The target was a DUF4168 domain-containing protein from Cytophagales.

Target sequence: MKKIFTTILLFITLFCAQAADGSLEALKAKATEETRVLVQKLGLNEIEYIKIKSFVYNKLVAIKEANEMYANEPEMRTKKLQAIEEEFNKNLVATLTPKQQQNYLALSNK

Starting nanobody (VHH), numbered sequentially along the chain: QVQLVESGGGLVQPGRSLRLSCAASGYIFSFAIMAWYRQAPGKQRELVASITSQGKALYADSVKGRFTISRDNGKNTVYLQMNSLKPEDTAVYYCNVEDEDYWGQGTQVTVSS

The two are predicted to dock like this:
């Protein structure tokens, strides 16, 4: 509860205070958060963290671009978002050790 | 350990261009997000541009269309091409690795008549 409220307030404050520039800071914050979840679930070391954070950020920017470009074309947007996710998963798996890949596959069976 | 050395700043007239360079040492450069920040006196440091290891760039709206971030992984260098400079671009410019606590001395950019 306390962590969630603090994270939400910080994110909302940055986003509202910097409506145009806030998308840059907001995407950075989201990439950090998503990568921390992967650290916990997969046991990433520092080098893996750095690589995977760049893949996560790249995915988030690509999603933002796809949502903007295909705002009025939901079928094309869905196809583009699927391709983005597939590329991310390919890069992620290529970075993981065999043990981490096994852990990732266990999560992906959901 | 990463070391970052910024260069290319200077005093220029409004409307002119500058190209900043950031030489990085360390084995993680080609894998990391690289970013340029700037800080004017008495203001908070602000993110100006970022570029992923895959070459995807994102810009603050205040510089979009005027600034271009790029990287050369072969030289462990990130660049910031700054066109159509304005007095409000006056600041110390820093490069940074993935929001880590690795900051160089920065390079001063002054845009004045």
């Amino acid at each position: 509860m306390k962590k969630i409220f603090t994270t939400i307030l910080l994110f909302i404050t940055l986003f509202c205070a910097q409506a145009a520039d806030g998308s840059l800071e907001a995407l950075k914050a989201k990439a950090t958060e998503e990568t921390r979840v992967l650290v916990q679930k997969l046991g990433l070391n520092e080098i893996e963290y750095i690589k995977i954070k760049s893949f996560v950020y790249n995915k988030l920017v690509a999603i933002k671009e796809a949502n903007e470009m295909y705002a009025n074309e939901p079928e094309m947007r869905t196809k583009k978002l699927q391709a983005i996710e597939e590329e991310f998963n390919k890069n992620l798996v290529a970075t993981l050790t065999p043990k981490q890949q096994q852990n990732y596959l266990a999560l992906s069976n959901k | 350990q990463v070391q970052l050395v910024e260069s290319g700043g200077g005093l220029v007239q409004p409307g002119r261009s500058l190209r900043l360079s950031c030489a990085a040492s360390g084995y993680i450069f080609s894998f990391a997000i690289m970013a340029w920040y700037r800080q004017a006196p008495g203001k908070q440091r602000e993110l100006v541009a970022s570029i992923t290891s895959q070459g995807k760039a994102l810009y603050a709206d205040s510089v979009k269309g005027r600034f271009t971030i790029s990287r050369d992984n072969g030289k462990n260098t990130v660049y910031l091409q700054m066109n159509s400079l304005k007095p409000e671009d006056t600041a110390v410019y820093y490069c940074n690795v993935e929001d880590e606590d690795y900051w160089g001395q920065g390079t001063q950019v002054t845009v004045s008549s």

All structures and effects described here came from computation, and none was measured in an experiment.

## Mutant 1: p.Lys56Gly

p.Lys56Gly against this target: no appreciable predicted effect. In the starting design, Lys56 in the binder's CDR2 loop lay against target Asn58, Val61 and Ala62 and formed a salt bridge with target Glu65. Glycine gave up those contacts, but its backbone hydrogen-bonded to target Asn58, and binder Leu58 gained contact with target Tyr57. These gains may have offset the loss, and the salt bridge was evidently dispensable. The starting design remained the reference, the best design so far and the parent of the next mutant.

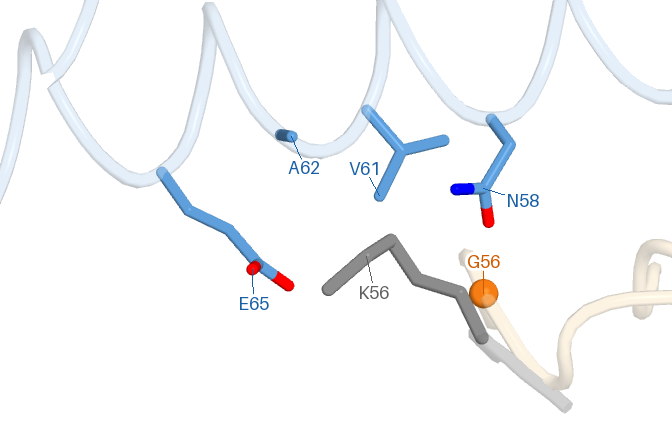
p.Lys56Gly beside target Asn58, Val61, Ala62 and Glu65, with the old side chain in gray, the new residue in orange and target residues in blue. The close-ups each come from a single predicted structure, whose polar contacts are dashed; the text goes by what most predictions agree on, which may be fewer bonds.

## Mutant 2: p.Ala32Phe and p.Ser50Thr

Status of p.Ala32Phe with p.Ser50Thr: predicted affinity greatly diminished versus the reference. Binder Ala32 in CDR1 had only grazed target Ile50 and Ser54, while Ser50 in CDR2 had rested against target Tyr57 and hydrogen-bonded to it. The mutant could not be placed confidently on the target, leaving no new contacts to interpret. Both substitutions added bulk, a ring at 32 and a methyl group at 50, so either might have caused crowding. Neither was kept.

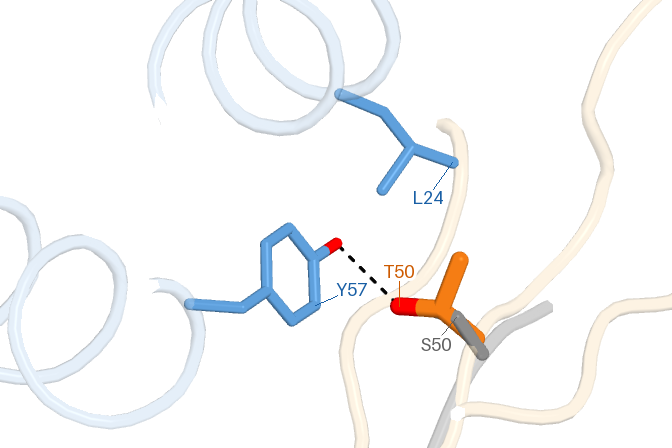
p.Ser50Thr with target Leu24 and Tyr57.

## Mutant 3: p.Tyr27Ser and p.Leu58Lys

The pairing of p.Tyr27Ser and p.Leu58Lys was likely a major setback, and it was dropped. Binder Tyr27 in CDR1 had covered target Ile47, and Leu58 in CDR2 had nestled among target Leu24, Leu27 and Val61. No reliable binding arrangement emerged for the mutant. Serine offers little surface to an isoleucine, and lysine brings a charge that is costly to bury among aliphatic side chains. Either change could have been responsible.

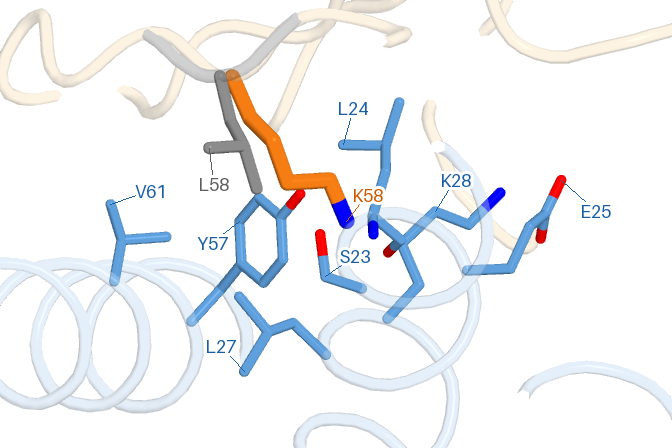
p.Leu58Lys, superimposed on the reference pose, near target Leu24, Leu27, Tyr57 and Val61.

## Mutant 4: p.Thr52Ile

Here is what p.Thr52Ile did to this binder: it sharply lowered predicted affinity. Thr52 in CDR2 had sat against target Tyr57 and Asn58, with a hydrogen bond to the asparagine. Isoleucine replaced its hydroxyl with an ethyl group, and the binder's placement became uncertain. Because this substitution came alone, it suggested that the position needed a small side chain, a hydroxyl, or both. The reference kept its threonine.

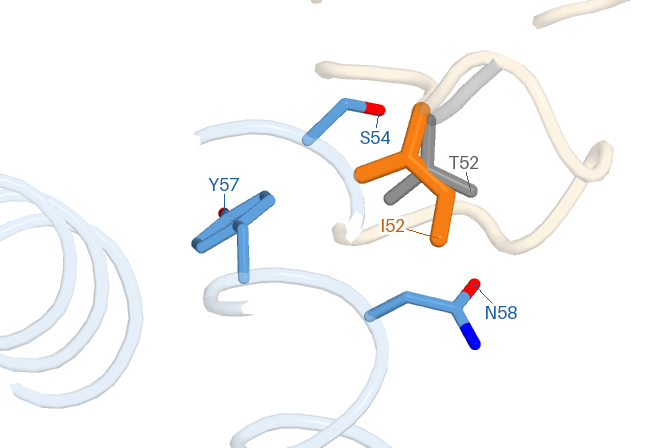
p.Thr52Ile, overlaid on the reference pose, with target Ser54, Tyr57 and Asn58.

## Mutant 5: p.Phe29Ser and p.Lys56Phe

With p.Phe29Ser and p.Lys56Phe, the binder was expected to bind far less tightly. Phe29 in CDR1 had made no consistent target contact, although such a residue can support a loop from within. At binder position 56, a rigid ring replaced the flexible, charged partner of target Glu65. The model found no convincing complex. Since glycine had been tolerated at 56, an ill-fitting ring or a disturbed CDR1 seemed a likelier cause than the missing salt bridge alone. The pair was discarded.

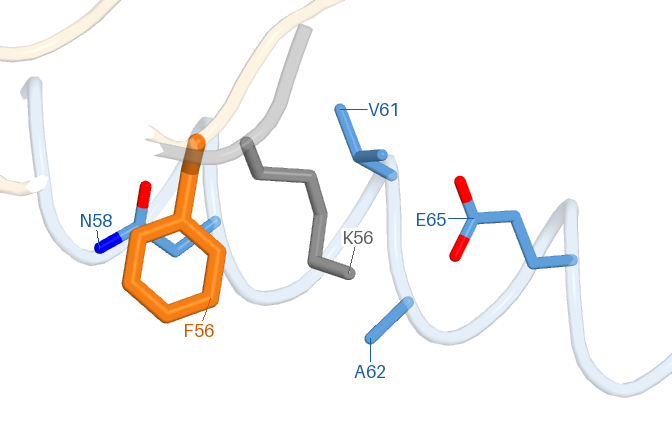
p.Lys56Phe with target Asn58, Val61, Ala62 and Glu65.

## Mutant 6: p.Ile33Tyr and p.Thr52Leu

By the model's reckoning, the mutant carrying p.Ile33Tyr and p.Thr52Leu was a much weaker binder than the reference, which stayed in place. Ile33 in CDR1 had lain across target Lys53, Ser54 and Tyr57, sharing the tyrosine with binder Thr52. The mutant had no dependable pose. Leucine removed the hydroxyl at 52, as isoleucine had, which might have been enough to explain the result. Whether position 33 could accommodate a ring remained open.

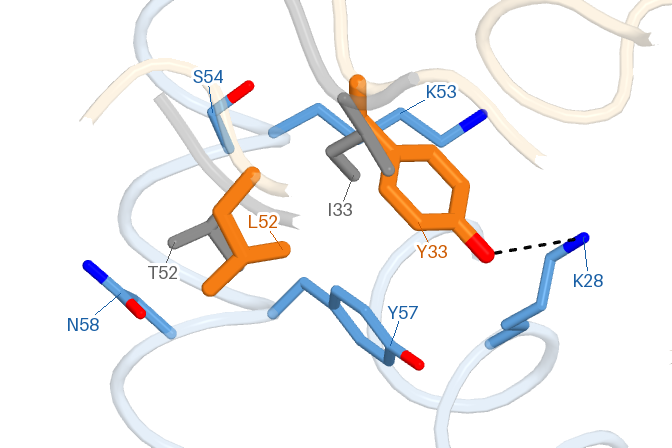
p.Ile33Tyr and p.Thr52Leu with target Lys53, Ser54, Tyr57 and Asn58.

## Mutant 7: p.Gln54Gly

p.Gln54Gly against this target: strongly unfavorable in the prediction. Binder Gln54 in CDR2 had leaned on target Phe55 and Asn58 and hydrogen-bonded to the latter. With glycine there, the model could not settle on a binding mode. The lost side-chain contacts probably mattered, and extra backbone freedom may also have loosened the loop. Unlike nearby Lys56, this side chain could not simply be removed, and glutamine stayed.

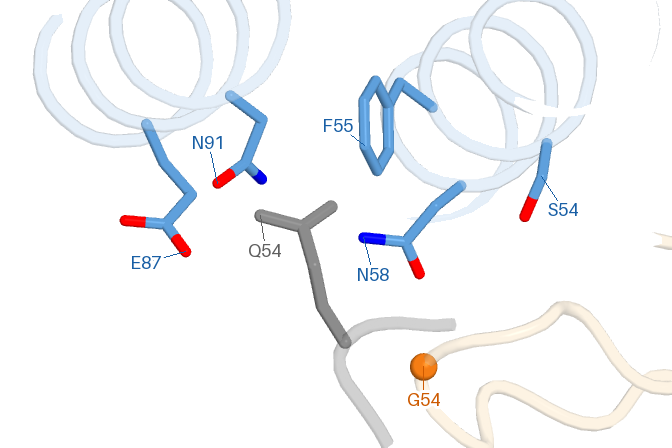
p.Gln54Gly with target Phe55, Asn58 and Glu87.

## Mutant 8: p.Ile33Thr and p.Glu98Tyr

Status of p.Ile33Thr with p.Glu98Tyr: computed affinity fell far below that of the reference. Threonine put a smaller, more polar group where binder Ile33 had met target Lys53, Ser54 and Tyr57. Tyrosine replaced Glu98 in CDR3, which had only brushed target Lys53. With no trustworthy structure for the mutant, poorer packing at 33 could not be distinguished from lost charge attraction or added bulk at 98. Neither substitution went forward.

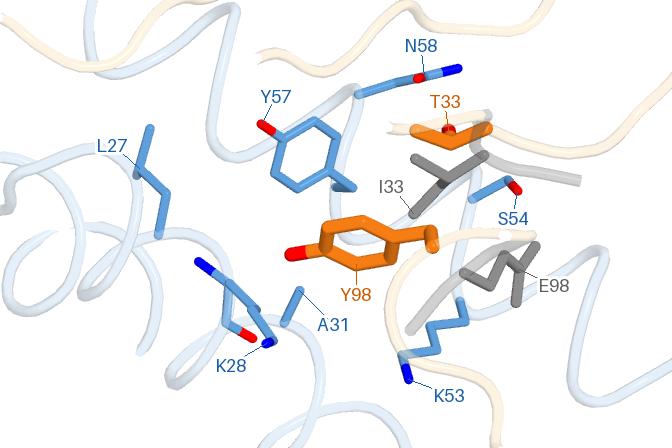
p.Ile33Thr and p.Glu98Tyr with target Lys28, Lys53, Ser54 and Tyr57.

## Mutant 9: p.Gln54Glu

p.Gln54Glu was likely a large setback, and it was not retained. Glutamate, nearly identical to glutamine in shape, still lay against target Phe55 and Asn58. However, its hydrogen bond went to target Ser54 instead of Asn58, and binder Lys56 lost contact with target Ala62. An amide can both donate and accept hydrogen bonds, whereas a carboxylate only accepts. Losing the donor and placing a negative charge near target Glu87 were both plausible costs.

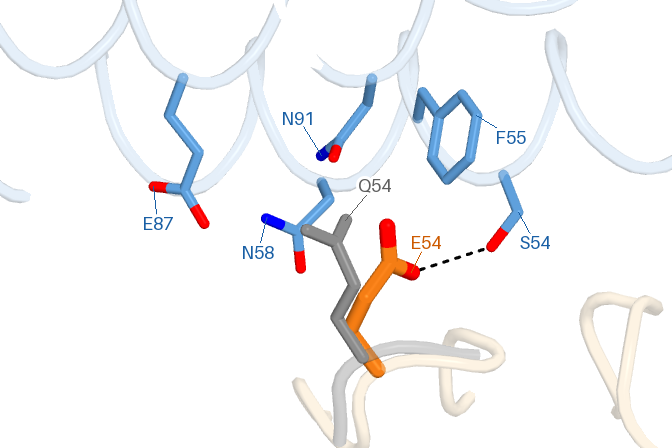
p.Gln54Glu with target Ser54, Phe55, Asn58 and Glu87.

## Mutant 10: p.Lys56Ile

Here is what p.Lys56Ile did in the model: it lowered affinity greatly. The binder's lysine had stretched along target Asn58, Val61 and Ala62 to reach Glu65, whereas the isoleucine mutant had no well-defined position on the target. Glycine had also lacked the salt bridge, without penalty, so the trouble probably lay in what isoleucine added. Its nonpolar bulk, branched close to the backbone, may have crowded the target helix or strained CDR2. The reference was unchanged.

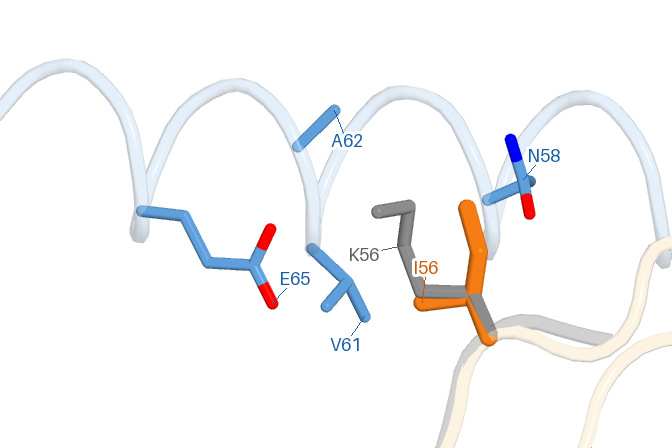
p.Lys56Ile, placed on the reference pose, with target Asn58, Val61, Ala62 and Glu65.

## Mutant 11: p.Lys56Arg

With p.Lys56Arg, the binder was expected to bind more tightly. Arginine preserved lysine's contacts with target Asn58, Val61 and Ala62 and the salt bridge to Glu65, and it added a hydrogen bond to Asn58. Like lysine, it has a slender, flexible stem, but its broad guanidinium tip can donate hydrogen bonds to several partners at once. That combination probably suited this partly polar stretch of helix. This mutant became the reference.

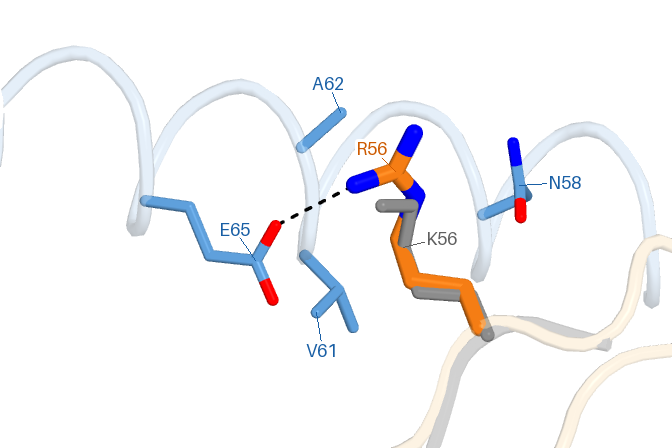
p.Lys56Arg with target Asn58, Val61, Ala62 and Glu65.

## Mutant 12: p.Gln54Leu

By the model's reckoning, the p.Gln54Leu mutant was a far weaker binder than the new reference. In that reference, binder Gln54 touched target Phe55 and Asn58 and hydrogen-bonded to both Asn58 and Glu87. Leucine offered similar bulk without any polar group, and it yielded no credible complex. Together with the glycine and glutamate results, this pointed to a need for the neutral amide, which was kept.

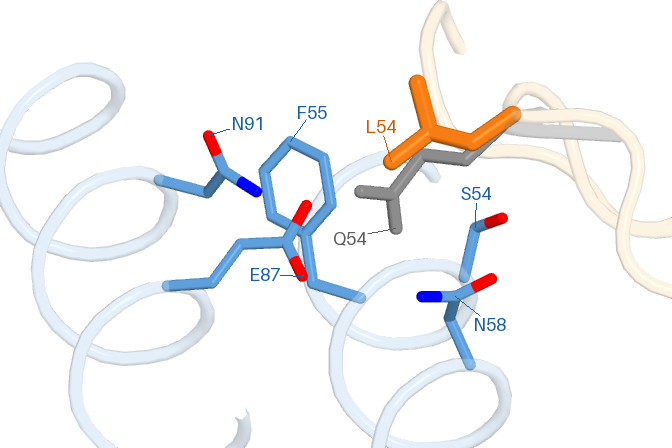
p.Gln54Leu, superimposed on the reference pose, with target Phe55, Asn58 and Glu87.

## Mutant 13: p.Phe31Leu and p.Arg56Tyr

p.Phe31Leu with p.Arg56Tyr against this target: predicted to be highly unfavorable. Phe31 in CDR1 had rested on target Lys51, while binder Arg56 had linked target Asn58 and Glu65. The mutant's pose was unresolved. An aromatic ring at 56 again accompanied a steep decline, consistent with a poor fit for rigid bulk there. Each time, though, a CDR1 substitution had come with it, so the ring could not be singled out. Both substitutions were set aside.

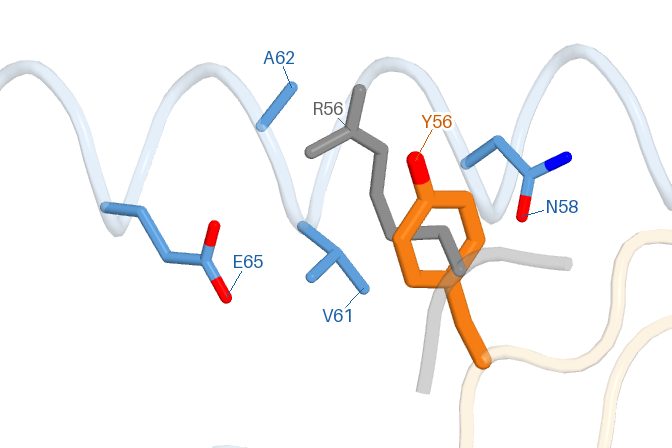
p.Arg56Tyr with target Asn58, Val61, Ala62 and Glu65.

## Mutant 14: p.Ile33Gln and p.Gln54Tyr

Status of p.Ile33Gln with p.Gln54Tyr: modelled affinity much diminished versus the reference. One substitution put a polar amide where binder Ile33 had offered a nonpolar surface to target Lys53, Ser54 and Tyr57. The other replaced the amide bonded to target Asn58 and Glu87 with a large ring. The predicted complex was too uncertain to read, and the sensitivity of binder position 54 meant that little could be concluded about 33. The reference stood.

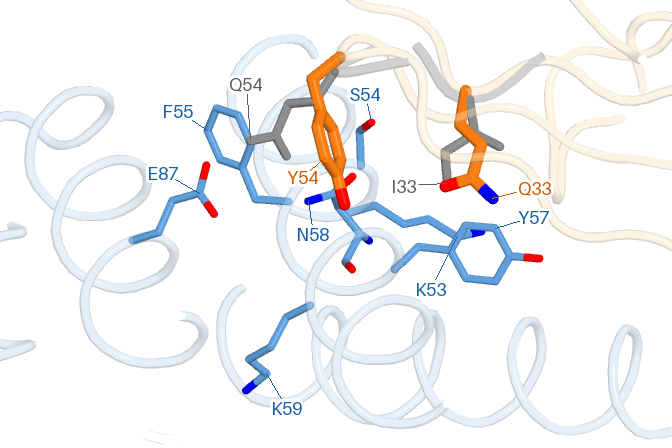
p.Ile33Gln and p.Gln54Tyr, overlaid on the reference pose, with target Lys53, Phe55, Tyr57, Asn58 and Glu87.

## Mutant 15: p.Ser53Thr and p.Ala57Thr

Together, p.Ser53Thr and p.Ala57Thr were likely a severe setback, and neither was adopted. In CDR2, Thr53 kept serine's hydrogen bonding to target Ser54, and Thr57, like alanine, barely reached target Val61 and Glu65. Elsewhere, binder Phe31 gained contact with target Ile47, while binder Leu58 lost contact with target Leu27. These modest shifts did not explain so large a decline.

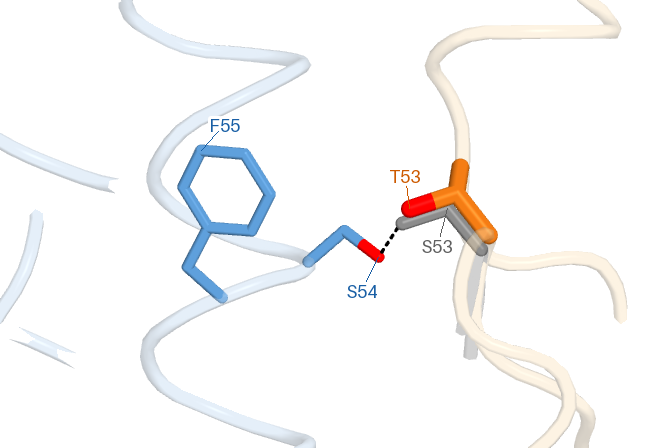
p.Ser53Thr with target Ser54 and Phe55.

## Mutant 16: p.Phe31Ile and p.Thr52Ser

Here is what p.Phe31Ile and p.Thr52Ser did to this binder: they raised its predicted affinity. Ile31 in CDR1 kept the contact with target Lys51 and also reached target Ile50. Ser52 in CDR2 preserved threonine's contacts with target Tyr57 and Asn58, including the hydrogen bond, and Asp99 in CDR3 gained a hydrogen bond to target Thr32.

There were losses too. Binder Ser50 and Leu58 no longer pressed against target Tyr57 and Val61, respectively, and binder Arg56 lost its hydrogen bond to target Asn58, suggesting that this bond was not essential. Better aliphatic packing at 31 or a smaller hydroxyl-bearing residue at 52 may have let the binder settle differently, but neither was tested alone. Both were carried forward.

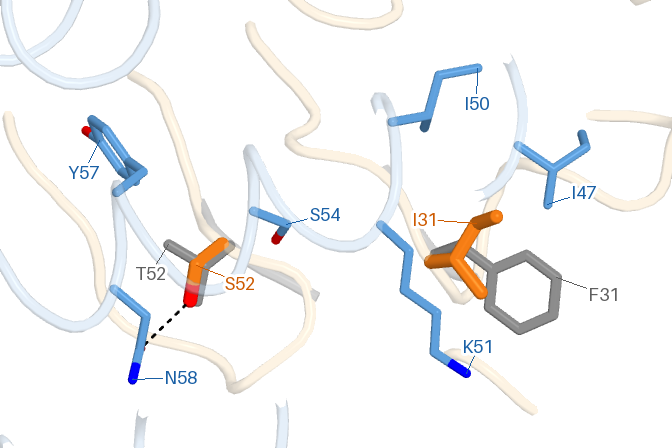
p.Phe31Ile and p.Thr52Ser with target Ile50, Lys51, Tyr57 and Asn58.

## The final design

The best design overall was mutant 16, which carried p.Phe31Ile, p.Thr52Ser and p.Lys56Arg. It was predicted to bind far better than the starting nanobody, and its interface was modelled with confidence.

Final sequence: QVQLVESGGGLVQPGRSLRLSCAASGYIFSIAIMAWYRQAPGKQRELVASISSQGRALYADSVKGRFTISRDNGKNTVYLQMNSLKPEDTAVYYCNVEDEDYWGQGTQVTVSS

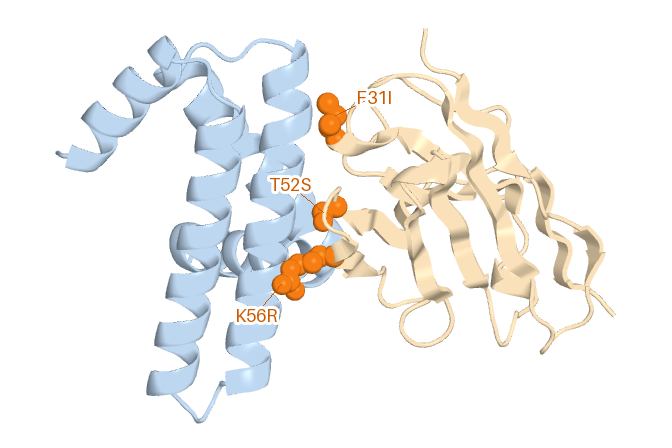
The whole final complex, with the target in pale blue, the binder in pale orange and side chains that differ from the start as orange spheres.

## What the predictions favored

The predictions favored a polar CDR2 arranged around target Asn58. This meant a small hydroxyl-bearing residue at binder position 52, glutamine at 54 to hydrogen-bond with target Asn58 and Glu87, and arginine at 56 to lie along the helix and pair with target Glu65. Binder Ser50 and Ser53 added hydrogen bonds to target Tyr57 and Ser54, respectively.

Largely nonpolar side chains flanked this center. Binder Tyr27, Ile31 and Ile33 followed the target helix from Ile47 to Tyr57, and binder Leu58 covered target Leu24 and Leu27. These positions were only changed in pairs, so their individual preferences were less certain. In the final model, acidic CDR3 residues also suited the target's lysines, with Glu98 pairing with Lys28 and Asp99 with Lys53.

The clearest things to avoid were isoleucine at binder positions 52 or 56 and glycine, glutamate or leucine at 54. Paired substitutions cautioned more tentatively against aromatic rings at 56, polar replacements at 33, a charge at 58 and extra bulk at 32, 50, 53 or 57. The substitutions that the predictions rewarded kept a position's chemical character while adjusting its size or reach.